User: The target is a putative methyltransferase from Rosoideae.

Target sequence: MHAEFTSQKSVEVENKNRNKVKGALEAYREILTKSEAQNCNWSYIKAAMDLKKQGKWVNKMKQVGSIAGVKVGDRFRHRAQLTIVGLHQQFTCGIDYMWRNDGKILATSIVDSGRYVNNLQSSDILIYSGQGGKSLFHKTKPTYQTKPTDQIMQGGNLALRNSKEEGTPIRVIRRLKHSKGSCYVYYGLYTVERVLQERQLGIMIYKFMLRRKSGQPELSFDSS

Starting binder sequence: SKLTFNFDGFSKKEQKEILEMVKYVQENPEDLKFLLDILGLDPDEEFTPKQLKKLVAFVYEGIMKIKNDEDFDPNDMPDIKEVLES

Reply: All structures and outcomes here come from a structure prediction model, and none has been tested experimentally.

User: How does F34Y+E70P compare with the start?

Reply: It is about as good a predicted binder. The binder's Phe34, in helix 2, lies against target Met49, Lys52, Trp57 and Phe91, while the more polar tyrosine meets Lys52 and Lys53. Proline at loop position 70 keeps a backbone hydrogen bond to target Lys177 but drops that to Arg175. The start remains the running best.

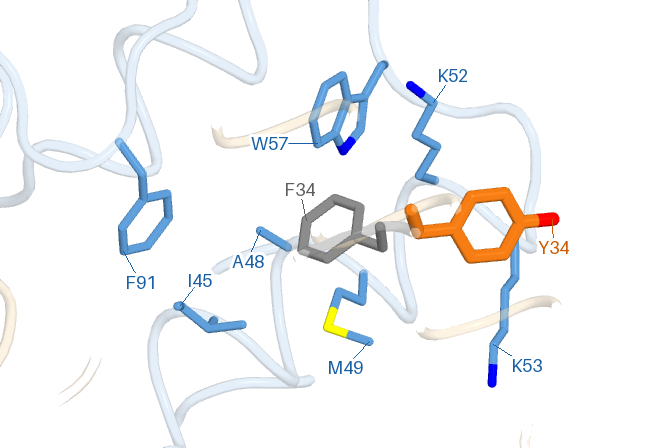
F34Y, with the old side chain gray, the new one orange, and target residues including Met49, Lys52 and Trp57 blue. Throughout, dashed lines are the polar contacts of just the one model drawn; a bond that most other predictions lack is treated as absent in the text.

User: What about S1D+E70R?

Reply: Predicted binding is essentially unchanged. The binder's N-terminal Asp1 forms a salt bridge with target Lys147, which serine only grazes. Its Arg70 rests on target Lys177 and, like proline, keeps only the backbone bond to that residue. Neither change is kept.

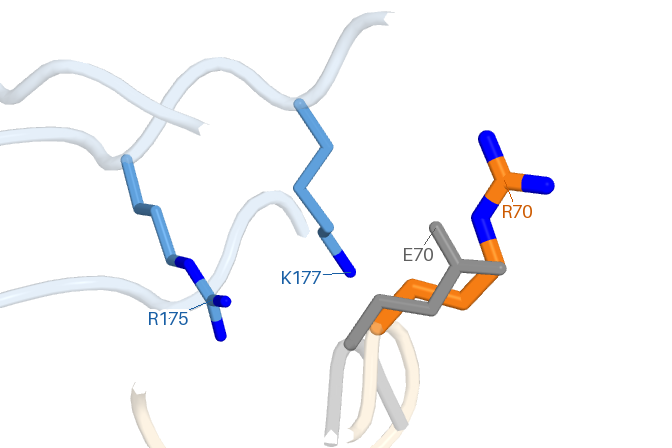
E70R beside target Arg175 and Lys177.

User: And K2Q+D8Y?

Reply: This mutant is neither a better nor a poorer predicted binder. Both loop positions are peripheral. Either residue at 2 merely brushes target Gln145 and Thr146, and position 8 goes from grazing target Lys141 to no lasting contact.

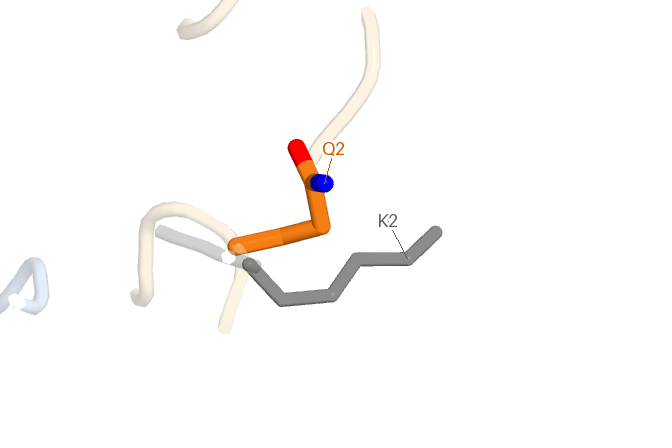
K2Q, with no target residue close enough to draw.

User: What does D31S+P78L do?

Reply: It gives a poorer predicted binder. Serine in helix 2 still touches target Met49 but loses aspartate's salt bridge to Lys53. Leucine at loop position 78 keeps target Tyr144 and adds Ser135 and Thr146. The lost charge or proline's lost rigidity could be responsible.

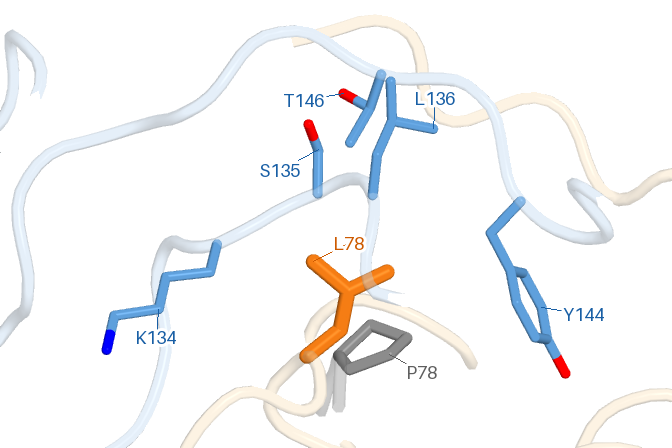
P78L near target Ser135, Tyr144 and Thr146.

User: How does V56I+M64L fare?

Reply: As a predicted binder it is level with the start. These conservative helix 3 changes preserve their contacts: position 56 sits against target Trp42, and 64 skims target Asn41.

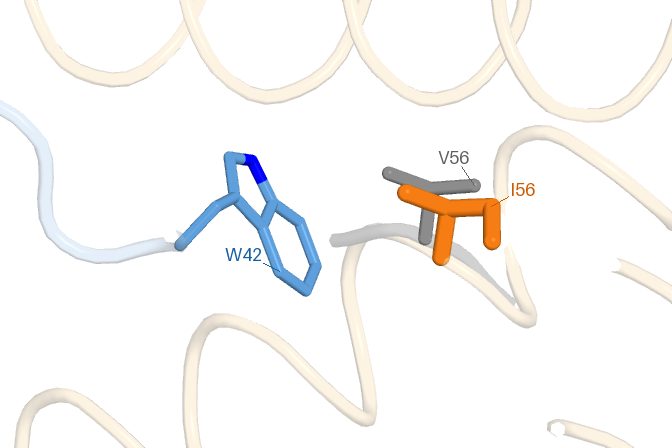
V56I beside target Trp42.

User: What happens with D71S?

Reply: The prediction hardly moves. Loop position 71 gives up its backbone hydrogen bond to target Arg115, and binder Asp76 its salt bridge to target Lys134. A new bridge from binder Glu70 to target Lys177 may compensate.

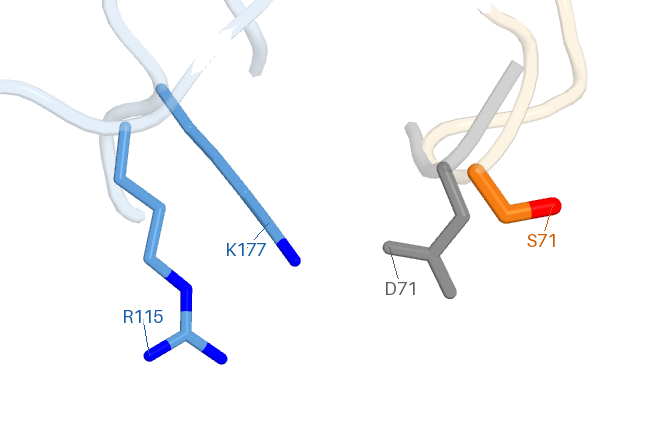
D71S near target Arg115 and Lys177.

User: And E17F?

Reply: A poorer predicted binder results. In helix 1, a backbone hydrogen bond to target Trp42 gives way to phenylalanine lying against Asn41 and Trp42. Aromatic contact apparently does not make up for the polar arrangement it replaces.

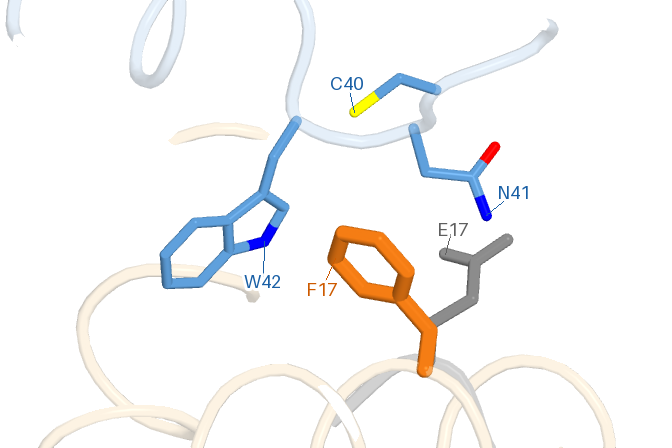
E17F with target Cys40, Asn41 and Trp42.

User: What comes of P74L?

Reply: It is a poorer predicted binder. Leucine presses on target Thr92, which proline only brushes, but binder Ile66 loses that contact and binder Asn75 loses its backbone bond to target Gly132. Proline probably holds this loop in a shape that suits its neighbors.

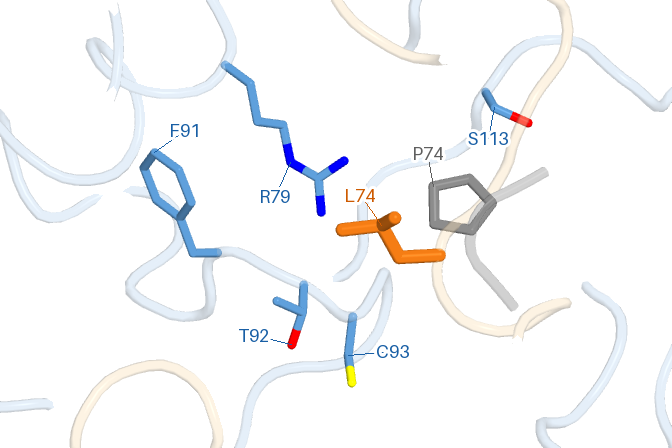
P74L near target Arg79, Thr92 and Ser113.

User: How about F34V+I66E?

Reply: This is a better predicted binder and becomes the running best. The smaller valine keeps target Met49 and Lys52, adds Lys53, and leaves Trp57 and Phe91, while binder Ile38 gains target Met49 and Trp57. In helix 3, position 66 moves from target Thr92 to Arg79 and Tyr184, where glutamate plausibly suits the arginine's positive charge. Neither change can be credited alone.

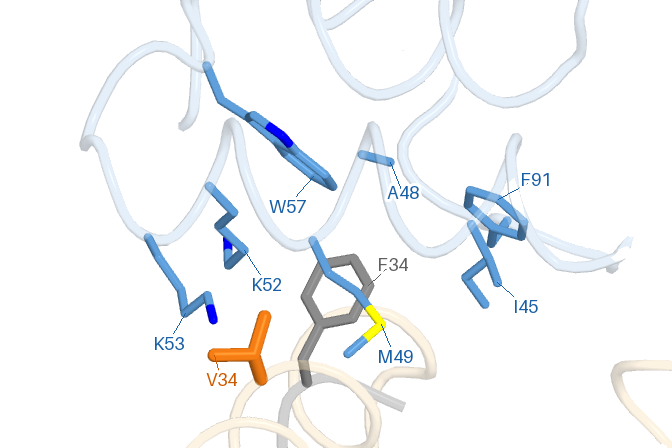
F34V among target Met49, Lys52, Lys53, Trp57 and Phe91.

User: What does G62E do on that background?

Reply: It makes a better predicted binder, and is carried forward too. Glycine in helix 3 has no stable contact, whereas glutamate reaches target Thr92. Binder Val59, Glu66 and Asp69 also gain contacts with target Ile45, Tyr44 and Ser182, respectively. The side chain may fill a gap, and replacing glycine may steady the helix.

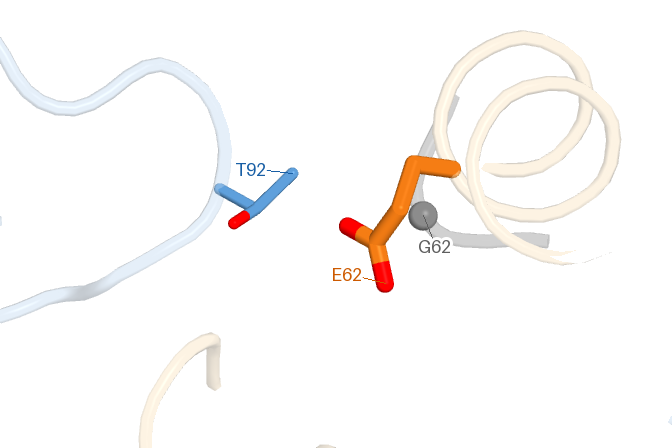
G62E beside target Thr92.

User: And L39A+F72Y?

Reply: Compared with the new running best, it is a poorer predicted binder. The binder's loop residue Phe72 rests on target Arg175, which tyrosine scarcely reaches. In helix 2, position 39 trades a glancing contact with target Phe91 for a backbone bond to Thr92, while binder Leu35 loses target Ile45. Either loss of packing could matter.

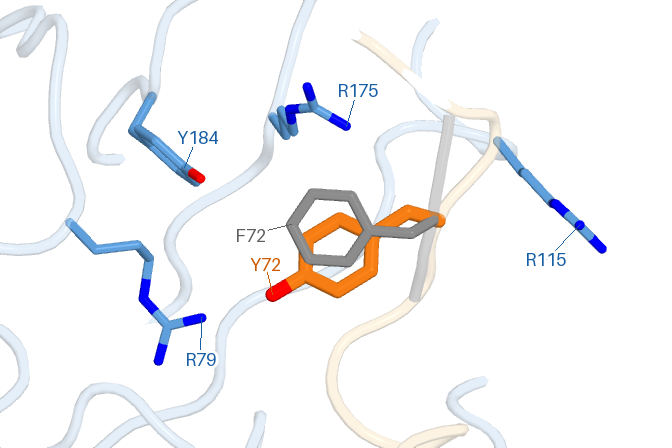
F72Y near target Arg115, Arg175 and Tyr184.

User: What is the result of D37Q+P74N?

Reply: The mutant is a poorer predicted binder. Glutamine in helix 2 touches target Trp57 but reduces the salt bridge with Lys52 to a hydrogen bond. Position 74 leaves target Gly94 to hydrogen-bond with Tyr128. This fits a shaping role for proline, though the lost charge may contribute.

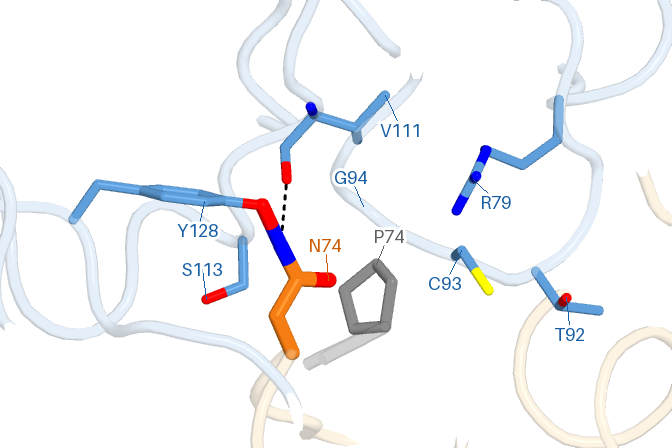
P74N near target Gly94, Ser113 and Tyr128.

User: How does I38M do?

Reply: It yields a poorer predicted binder. Isoleucine in helix 2 nestles among target Met49, Lys52, Trp57 and Phe91. Methionine retains only the aromatic pair and adds a backbone bond to Phe91, while binder Val34 and Leu35 lose target Lys53 and Ile45. Isoleucine's compact shape seems to seat the helix better.

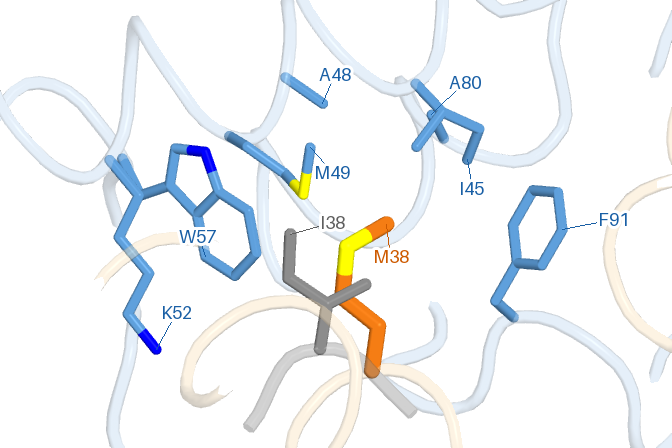
I38M among target Met49, Lys52, Trp57 and Phe91.

User: What about Y24E?

Reply: It is a comparable predicted binder, and is not kept. Tyrosine in helix 1 leans on target Trp42 and Lys46, while glutamate forms a salt bridge with Lys46, apparently an even trade.

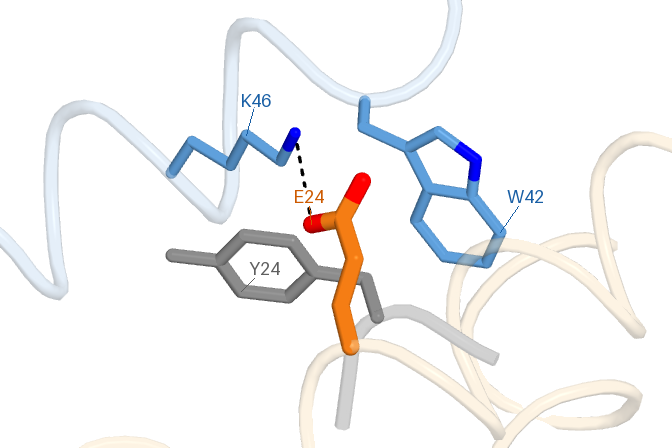
Y24E beside target Trp42 and Lys46.

User: And F58Y+E66I?

Reply: These helix 3 changes make a poorer predicted binder. The binder's Glu66 contacts target Tyr44, His78 and Arg79 and hydrogen-bonds to the Arg79 backbone. Isoleucine cannot make that bond and only skims Arg79 and Tyr184. Tyrosine at 58 adds a backbone bond to target Tyr144 but loses Thr92. This supports glutamate at 66 without isolating its effect.

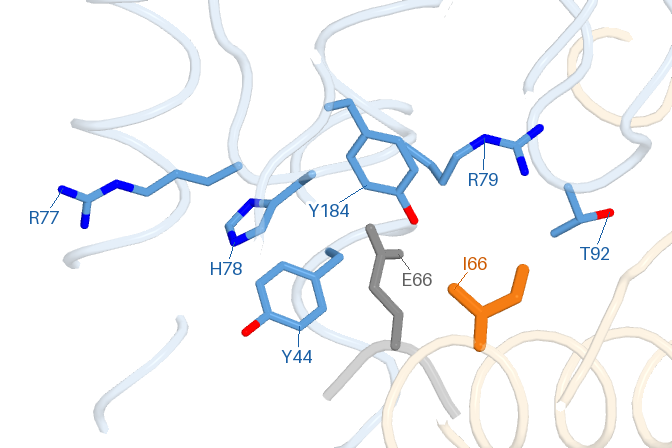
E66I near target Tyr44, His78, Arg79 and Tyr184.

User: How does L3F+I38L compare?

Reply: It comes out a poorer predicted binder. Loop position 3 shifts from target Tyr144 to Thr146. Leucine at 38 keeps target Trp57 and Phe91 and adds Ile45 and Thr83, but, like methionine, loses Met49 and Lys52. That again suggests shape matters at 38, although either change could be the cause.

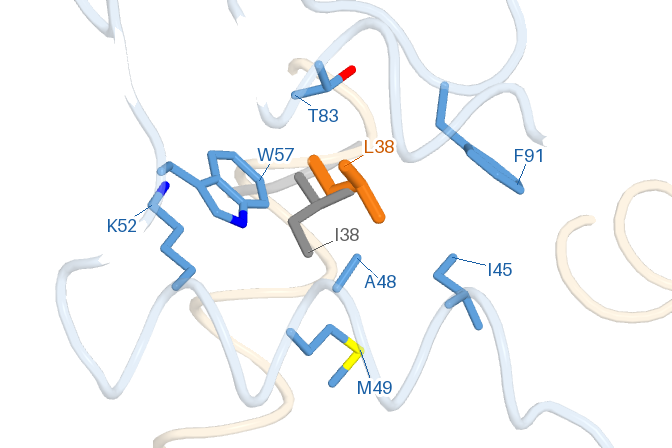
I38L among target Ile45, Trp57, Thr83 and Phe91.

User: What happens with M21K+D69E?

Reply: It is a far poorer predicted binder. The binder's loop residue Asp69 forms a salt bridge with target Arg175, touches Gly181 and hydrogen-bonds to Ser182. Glutamate, one carbon longer, retains just a faint contact with Arg175. In helix 1, lysine still meets target Trp42 but puts a charge where methionine is nonpolar. Both may contribute.

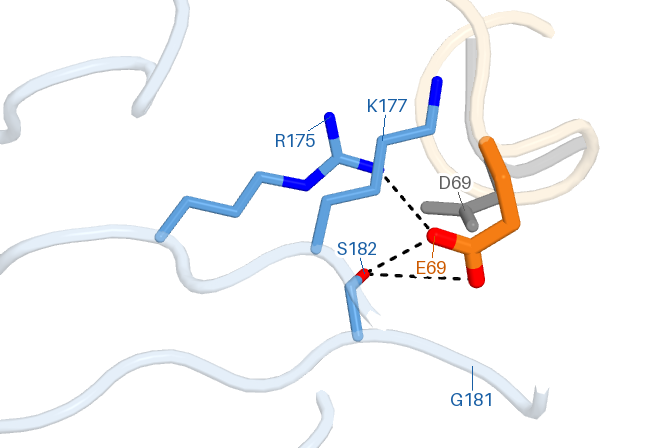
D69E near target Arg175, Gly181 and Ser182.

User: And N75E?

Reply: That gives a poorer predicted binder. Asparagine in this loop hydrogen-bonds to target Tyr128 and the backbones of Gly94 and Ser129, while its own backbone pairs with target Gly132. Glutamate still touches Tyr128 but loses these bonds and sits near target Asp112, which probably repels it.

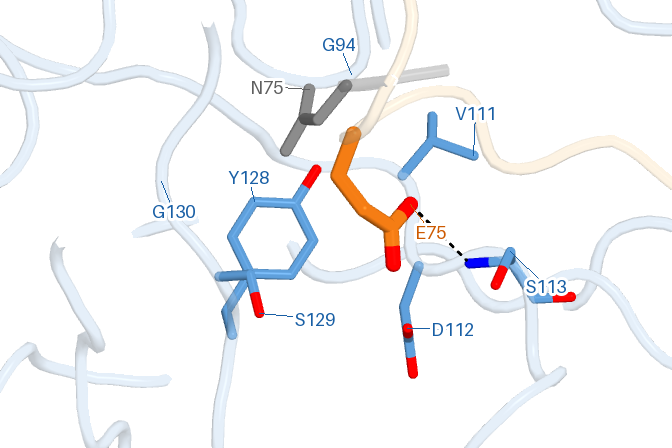
N75E near target Gly94, Asp112, Tyr128 and Ser129.

User: Which design is best overall?

Reply: The one carrying F34V+G62E+I66E, a far better predicted binder than the start, with a confidently modelled interface.

Its sequence: SKLTFNFDGFSKKEQKEILEMVKYVQENPEDLKVLLDILGLDPDEEFTPKQLKKLVAFVYEEIMKEKNDEDFDPNDMPDIKEVLES

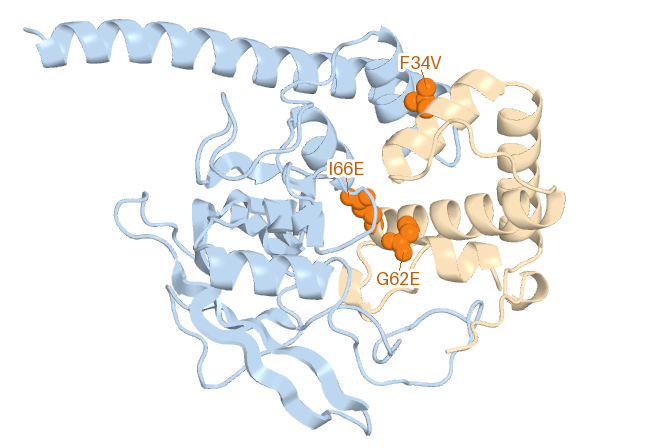
The final complex, with the target pale blue, the binder pale orange and the changed side chains as orange spheres.

User: What does this target want from a binder?

Reply: In helix 2, the predictions favor nonpolar Val34, Leu35 and especially Ile38 against the target patch around Ile45, Met49, Trp57 and Phe91, with binder Asp31 and Asp37 pairing with target Lys53 and Lys52. In helix 3, they favor glutamate at 62 against target Thr92, and probably at 66 beside target Arg79.

In the following binder loop, they favor Pro74 and neutral, hydrogen-bonding Asn75. Paired changes also suggest keeping the short acid Asp69 and aromatic Phe72 at target Arg175, nonpolar Met21 at target Trp42, and Leu3, Phe58 and Pro78 around target Tyr144.

The predictions argue against methionine and perhaps leucine at 38, phenylalanine at 17, replacing proline at 74, glutamate at 75, and above all M21K+D69E.